Student: The target is a SpoVT-AbrB domain-containing protein, with this sequence: MPQITKGGKFIFGISHIREDLTIQIPKQAIHEYALADIENIILITESKATGGFCITTYPLLSSSKLCHILTNCPQLREQTLPMGKLITYKGRGYTWVPIGEGGMISLTPELMKALRLQVHSELLAIRSSNIAFTMEAKGPLWEKAQAFNGEITRY

The starting minibinder is: GELSDKSADSLYEFFRSNPGIDYEAAFKKLASSFSAEEASDMVDIIDEFFDFGDANNLSDEETSAVRSLKSALKKVASSSSSSQ

The predicted pose of the binder on its target:
């Protein structure tokens, strides 16, 4: 599963959750989704089949066909929702967290528990759309990445 | 059933529980059971499904079937715009 479109899925890399609950976003994802110039990201829950989370930004989401999420979730839009606190909208969880220099994200213990993630969890970073990428904690692509006979950049 | 409240997990469960069937035919029949309002809501859920990575682990056949479902639902949603 190369990082360049084998089977139509682009892999940015494998990140891991560090002892201080930080996780590094792969460099190509930082570039592709313009993360270097923003202070906060939107973190989105994923299915039970893959676990982990999805990342988008306020500019990307607001300019997309899914902008109704921000319209109908004013606590998310205005960041009056506490940092890392999940709200549910139409069956999916949403929150915001700050993004630090170099694409470093700090998770809270509460968010880690809600996402069922642990220190040292390995997350496969996958291009999902023009507005979002995923950090998958398990599933078929995650297993292929573990068995891949080649190099996937680790962060 | 109504998929608007069950997210991507319901689609994953459907594919897992029904291997080897003609998904496009099944989804076309399913779409005809939706009201226009329900169909419009489901189109939004399917857009979310694709944009937020729920389709990353689907086969090409499964992906094509979900796109076919969206197309059928868009027809149901548009047919109820008070014209009949």
């Amino acid at each position: 599963m190369p990082q360049i479109t084998k089977g139509g899925k682009f892999i940015f890399g494998i990140s891991h959750i560090r002892e201080d609950l930080t996780i590094q976003i792969p460099k190509q994802a930082i570039h592709e989704y313009a993360l270097a110039d923003i202070e906060n990201i939107i973190l989105i829950t994923e299915s039970k089949a893959t676990g982990g989370f999805c990342i988008t930004t306020y500019p990307l989401l607001s300019s997309s066909k899914l902008c109704h999420i921000l319209t109908n979730c004013p606590q998310l839009r205005e960041q009056t929702l506490p940092m890392g606190k999940l709200i549910t909208y139409k069956g999916r969880g949403y929150t915001w967290v700050p993004i630090g220099e170099g694409g470093m994200i700090s998770l809270t213990p509460e968010l880690m528990k809600a996402l069922r993630l642990q220190v040292h969890s390995e997350l496969l970073a996958i291009r999902s759309s023009n507005i979002a990428f995923t950090m998958e904690a398990k599933g078929p692509l995650w297993e292929k990445a573990q068995a891949f006979n080649g190099e996937i950049t680790r962060y | 059933g109504e998929l608007s409240d069950k997210s991507a997990d319901s689609l994953y469960e459907f594919f897992r529980s029904n291997p080897g069937i003609d998904y496009e035919a099944a989804f076309k029949k399913l779409a005809s059971s939706f009201s226009a309002e329900e169909a419009s809501d489901m189109v939004d859920i399917i857009d979310e499904f694709f944009d937020f990575g729920d389709a990353n682990n689907l086969s090409d056949e499964e992906t094509s079937a979900v796109r076919s479902l969206k197309s059928a639902l868009k027809k149901v949603a548009s047919s109820s715009s008070s014209s009949q």

Tutor: Every structure and binding outcome here is computed by a model, not measured.

Student: What is the predicted consequence of swapping the binder's Asp51 to Val and Gly53 to His?

Tutor: Decline. In helix 3, Asp51 forms a salt bridge with the target's Lys65. Val keeps contact with the target's Leu66 and Ile131 but has no charge for that bridge. In the following loop, His53 hydrogen-bonds to the target's Glu46 and reaches its Arg92, while the binder's Asp54 loses its bridge to that arginine. Either swap could be responsible, so the starting design remains our template.

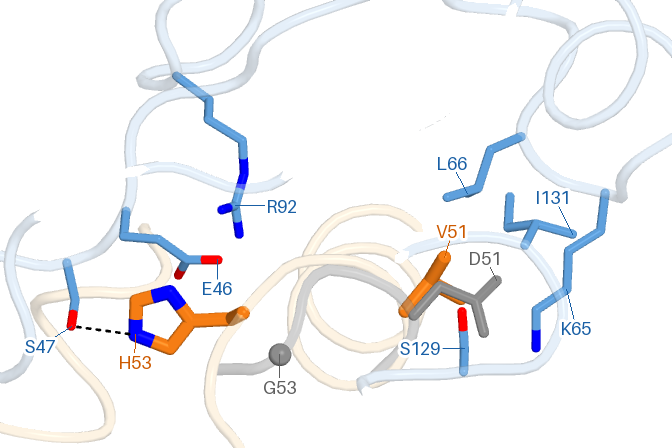
Asp51 to Val and Gly53 to His near the target's Glu46, Lys65 and Arg92, with old side chains gray, new ones orange and target residues blue. Dashes in these pictures mark polar contacts in a single prediction; the text counts only contacts that most of the models share.

Student: How would you describe the impact of Lys6 to Leu with Asp51 to Glu?

Tutor: Positive, the model predicts. Position 6, in a loop, has no steady target contact either way. The longer Glu51 keeps the Lys65 bridge, lies along that lysine and adds a hydrogen bond to the target's Ser129. The binder's Asp47 also pairs with Lys65. Those contacts suggest Glu helps, though neither swap is tested alone. Both go into the template.

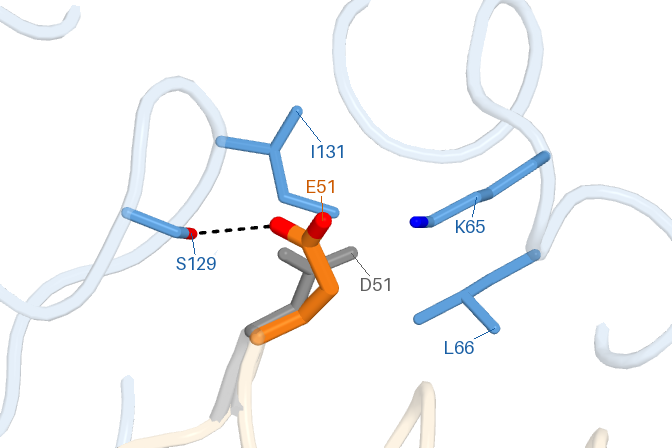
Asp51 to Glu beside the target's Lys65, Leu66, Ser129 and Ile131.

Student: Does the Glu51 to Gln mutant bind more tightly than the template?

Tutor: No, it is predicted to bind just as tightly. Gln loses Lys65 but keeps the hydrogen bonds to Ser129 and the contacts with Leu66 and Ile131. The charge seems dispensable when a similarly shaped side chain does the rest. Glu stays.

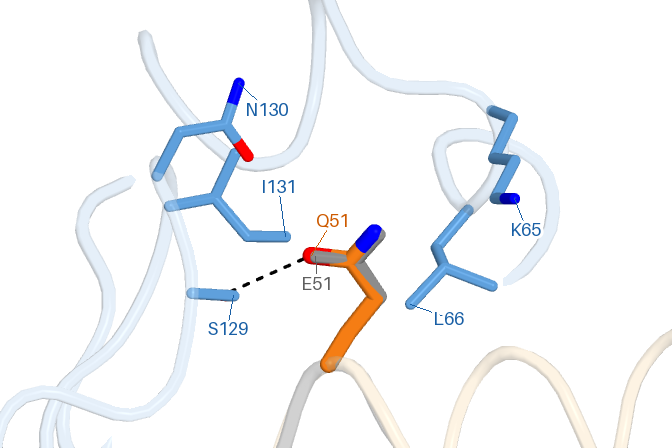
Glu51 to Gln with the target's Lys65, Leu66, Ser129 and Ile131.

Student: What change does the binder's Asn56 to Gln bring?

Tutor: None, by the prediction. From the loop after helix 3, Asn56 hydrogen-bonds to Ser128, Thr134 and Glu136 on the target's strands. Gln preserves these bonds and also touches the target's Ile126 and Leu141, to no evident benefit. Asn stays.

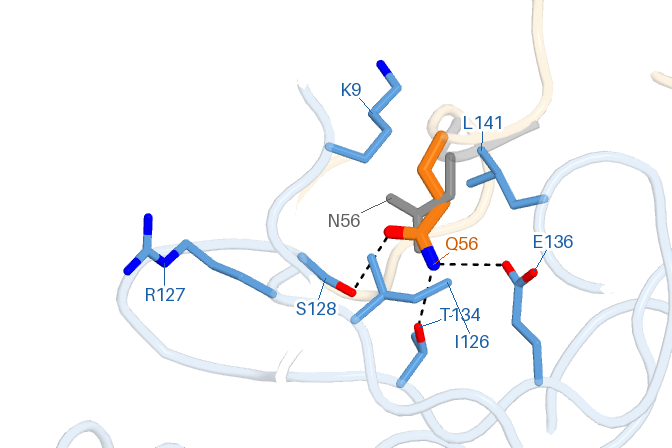
Asn56 to Gln among the target's Ile126, Ser128, Thr134, Glu136 and Leu141.

Student: How would you rate the impact of Asp44 to His?

Tutor: Negligible, most likely. Asp44, in the binder's helix 3, rests against the target's His68 and forms a salt bridge with its Lys90. His keeps only the His68 contact, so the bridge appears to contribute little. The template is unchanged.

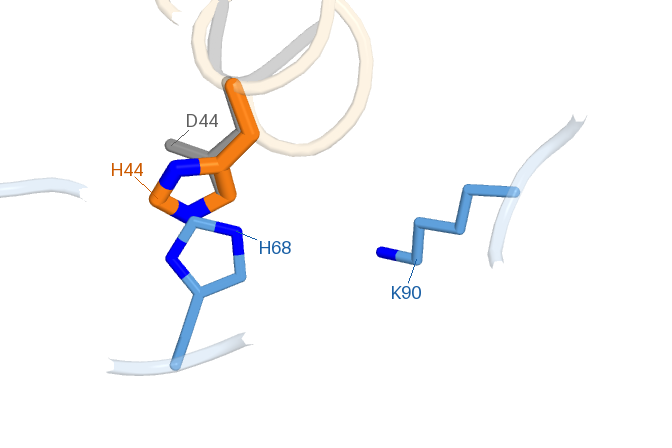
Asp44 to His near the target's His68 and Lys90.

Student: Is binding tighter with Glu13 to Ala and Asn57 to Val?

Tutor: No, the computed binding is about equal. Position 13, in helix 1, has no lasting target contact. The loop residue Asn57 hydrogen-bonds to the target's Glu136 and the backbone of its Leu141. Val can do neither and touches only the target's Pro140, and the binder's Asn56 lets go of Glu136 too. These bonds look expendable, but neither swap is kept.

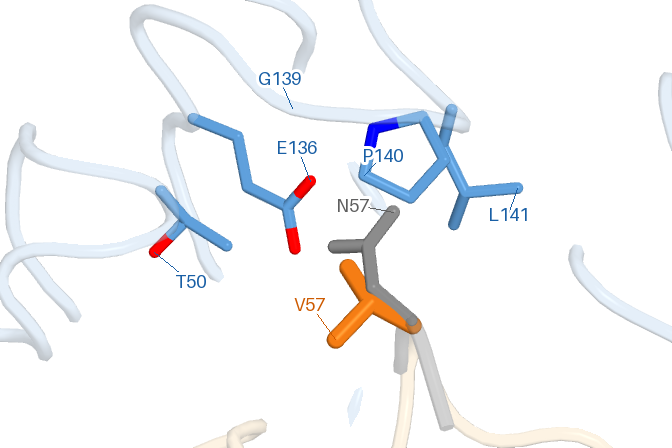
Asn57 to Val beside the target's Glu136, Pro140 and Leu141.

Student: Give me a verdict on the modelled effect of Phe49 to Tyr with Asn56 to Ser.

Tutor: Decline. Position 49, in helix 3, only grazes the target's Arg92 with either ring. The shorter Ser56 keeps the bond to Glu136 but loses Ser128 and Thr134. The binder's Tyr12 also slips off the target's Ser47. I cannot separate the swaps' effects, and we keep the template.

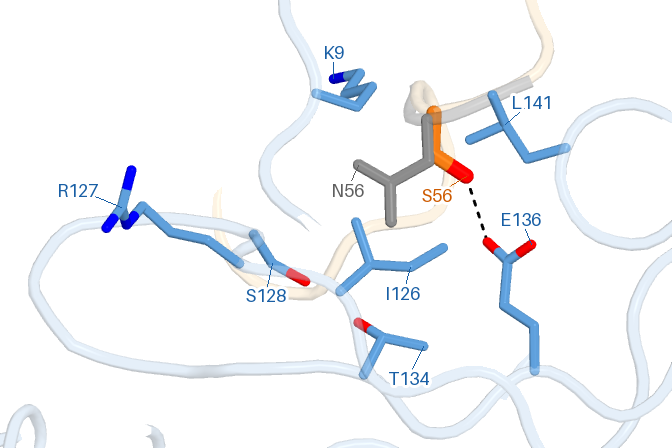
Asn56 to Ser with the target's Ser128, Thr134 and Glu136.

Student: And the impact of Phe49 to Tyr with Asn56 to His?

Tutor: Negative, most likely. Tyr49 still hardly meets Arg92. His56 fits against Ile126, Ser128 and Leu141 and hydrogen-bonds to Glu136 and the backbone of the target's Arg127, giving up the bonds to Ser128 and Thr134. The binder's Asn57 loses Glu136, and Tyr12 again loses Ser47. Tyr49 is common to both mutants, which makes it a suspect, though its own contacts offer no explanation. Both swaps are dropped.

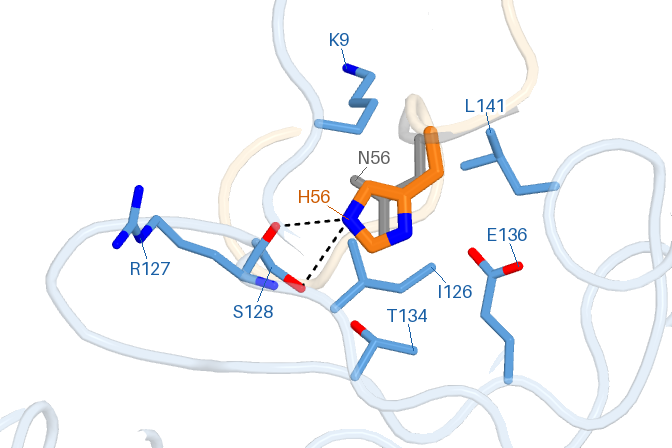
Asn56 to His among the target's Ile126, Arg127, Ser128, Glu136 and Leu141.

Student: Does Glu51 to Asp with Asn56 to Leu bind more tightly than the template?

Tutor: No, just as tightly in the model. Asp51 keeps the Lys65 bridge but loses Ile131 and the extra bond to Ser129, and Asp47 parts from Lys65. Leu56 exchanges all of Asn's hydrogen bonds for contact with the target's Lys9 and Ile126. The swaps might offset each other, but losing those bonds is evidently survivable, which adds to the suspicion of Tyr49. The template stands.

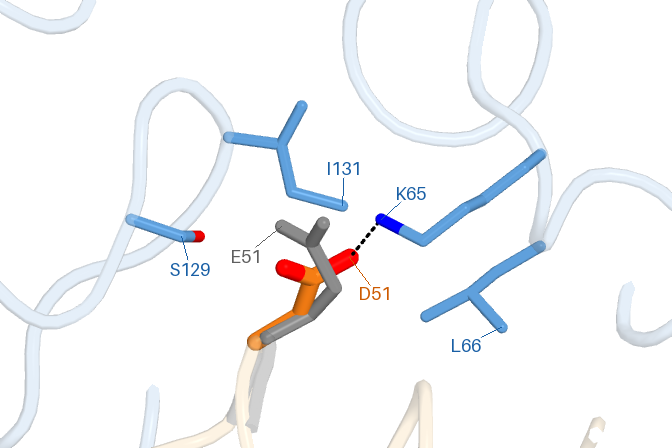
Glu51 to Asp beside the target's Lys65, Leu66, Ser129 and Ile131.

Student: What change comes from Glu51 to Leu with Asn57 to Asp?

Tutor: None is predicted. Leu51 has no salt bridge, yet it touches the same target residues as Glu and keeps the backbone bond to Ser129. Asp57 retains Pro140 and Leu141 but puts a negative charge near Glu136, and Asn56 loses its bonds to Thr134 and Glu136. New contacts, including the binder's Phe52 with the target's Leu61, may compensate. Neither swap is adopted.

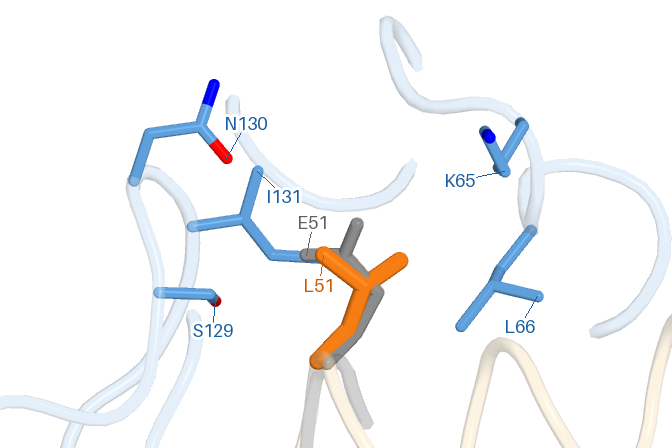
Glu51 to Leu with the target's Lys65, Leu66, Ser129 and Ile131.

Student: How would you describe the impact of the binder's Lys70 to Arg?

Tutor: Probably negligible. This helix 4 residue sits near the target's Lys65, and Arg leaves the like charges side by side. A hydrogen bond appears between the binder's Glu48 and the target's Tyr94, without a clear predicted gain. Lys stays.

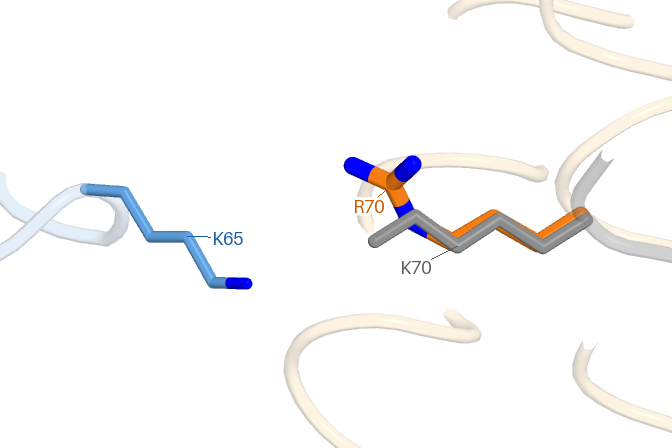
Lys70 to Arg near the target's Lys65.

Student: Does the binder's Asp9 to Trp tighten binding?

Tutor: No, it is predicted to loosen it. Asp9, in helix 1, lies against the target's Ser47 and Lys48 and hydrogen-bonds to the Lys48 backbone. Trp spreads to the target's Ala49 but loses that bond, and Tyr12 loses Ser47. This target loop seems to prefer a small hydrogen-bond acceptor to a bulky ring, so Asp stays.

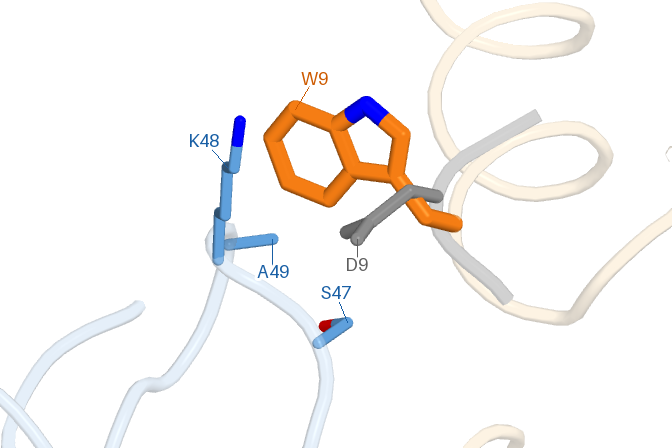
Asp9 to Trp against the target's Ser47, Lys48 and Ala49.

Student: A verdict on the predicted change from Asp44 to Ser with Glu51 to Leu?

Tutor: None. Ser44 gives up the Lys90 bridge and only brushes Leu66 and His68. Leu51 again covers Glu's patch without a charge, and Phe52 again reaches Leu61. Nonpolar contact may be making up for the lost salt bridges. The template holds.

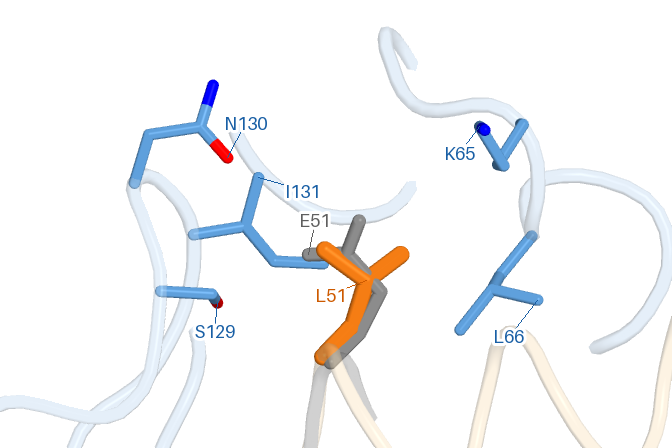
Glu51 to Leu beside the target's Lys65, Leu66, Ser129 and Ile131.

Student: What is the impact of Asp44 to Arg?

Tutor: Negligible, the model suggests. Arg keeps the His68 contact but places a positive charge near Lys90, while Phe52 gains Leu61. Even reversing the charge is tolerated, so position 44 appears to matter little. Asp stays.

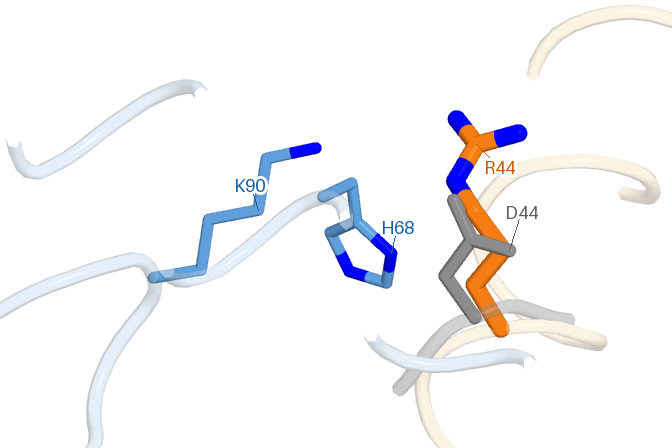
Asp44 to Arg near the target's His68 and Lys90.

Student: Does the Glu48 to Met mutant bind more tightly than the template?

Tutor: Yes, more tightly, according to the prediction. In the template, Glu48 in helix 3 lies against the target's Leu66 and Ile69, with no steady salt bridge. Met keeps those contacts and extends to the target's Tyr89 and Lys90. A flexible, nonpolar side chain probably suits these greasy surroundings better than an unpaired charge. The binder's Asp9 also gains a hydrogen bond to the Ala49 backbone. Met48 joins the template.

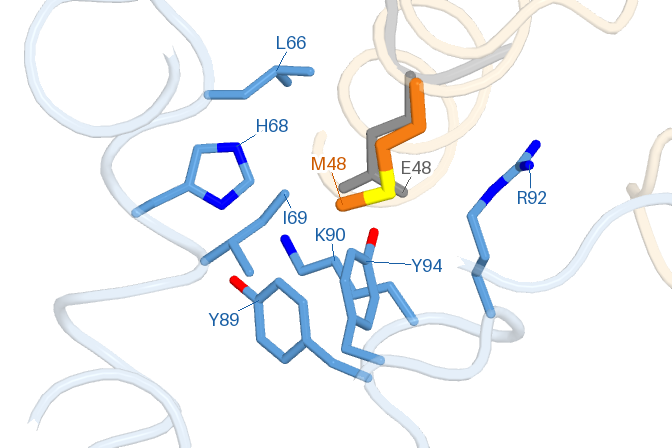
Glu48 to Met among the target's Leu66, Ile69, Tyr89 and Lys90.

Student: What change follows from Tyr12 to His with Glu24 to Lys?

Tutor: None, as modelled. In helix 1, His12 keeps Tyr's contact with Ala49 and meets Ser47 through a hydrogen bond instead of packing. Asp9 loses its new bond to Ala49, so this may be an even trade. Position 24, in helix 2, has no stable target contact either way. Neither swap is kept.

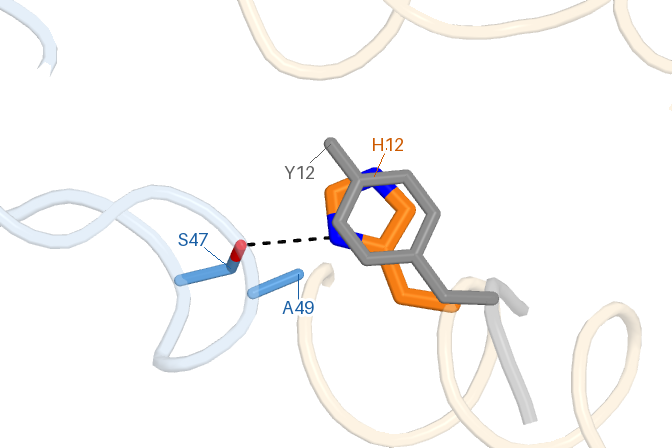
Tyr12 to His beside the target's Ser47 and Ala49.

Student: How would you describe the impact of Asp9 to Tyr with Asn56 to Gln?

Tutor: Negative, most likely. Tyr9 still touches Ser47 and Lys48 but loses the bonds to the backbones of Lys48 and Ala49. Gln56 preserves Asn's hydrogen bonds and adds contact with the target's Lys9, Ile126 and Leu141. Gln alone makes little difference in the earlier template, so Tyr9 is the likelier cause, echoing Trp there. Both are left out.

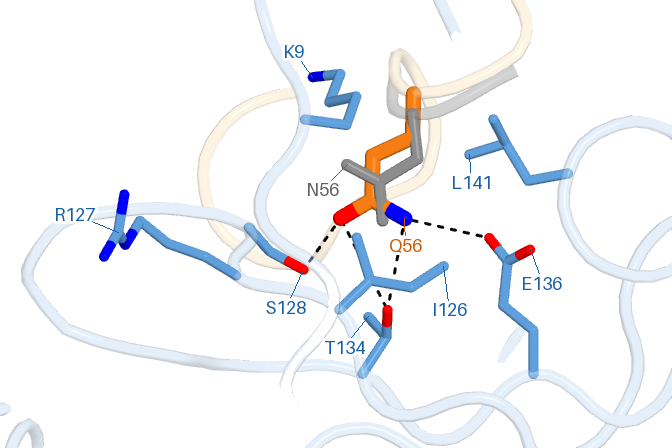
Asn56 to Gln among the target's Lys9, Ile126, Ser128, Thr134, Glu136 and Leu141.

Student: Which design comes out best overall?

Tutor: The one carrying Lys6 to Leu, Glu48 to Met and Asp51 to Glu, which is predicted to bind better than the start, with a confidently modelled interface: GELSDLSADSLYEFFRSNPGIDYEAAFKKLASSFSAEEASDMVDIIDMFFEFGDANNLSDEETSAVRSLKSALKKVASSSSSSQ

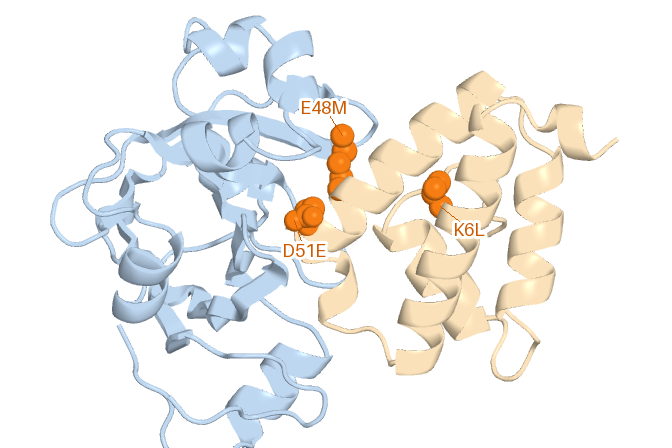
The whole final complex, with the target pale blue, the binder pale orange and the side chains that differ from the start as orange spheres.

Student: So what does this target want from a binder?

Tutor: The predictions favor a nonpolar center on the binder's helix 3. Met48 covers the target's Leu66, Ile69 and Tyr89, beside Phe52, which nestles among its Ile44, Cys54, Leu66, Ile69, Arg92, Tyr94 and Ala132. Phe52 is never swapped, so its importance is inferred from contacts. Binder position 51 suits a side chain that reaches Leu66, Ser129 and Ile131: Glu is retained, but Gln and, in paired swaps, Leu and Asp do about as well.

In helix 1, the predictions favor Asp9, a small acceptor for the target's backbone at Lys48 and Ala49, with Tyr or His at 12. The binder's Asn56 and Asn57 supply hydrogen bonds around the target's Glu136 but tolerate several replacements, and position 44 is indifferent to charge. They argue against large aromatic rings at binder position 9 and, less surely because the swaps come in pairs, against Tyr49 with Ser or His at 56, and Val51 with His53.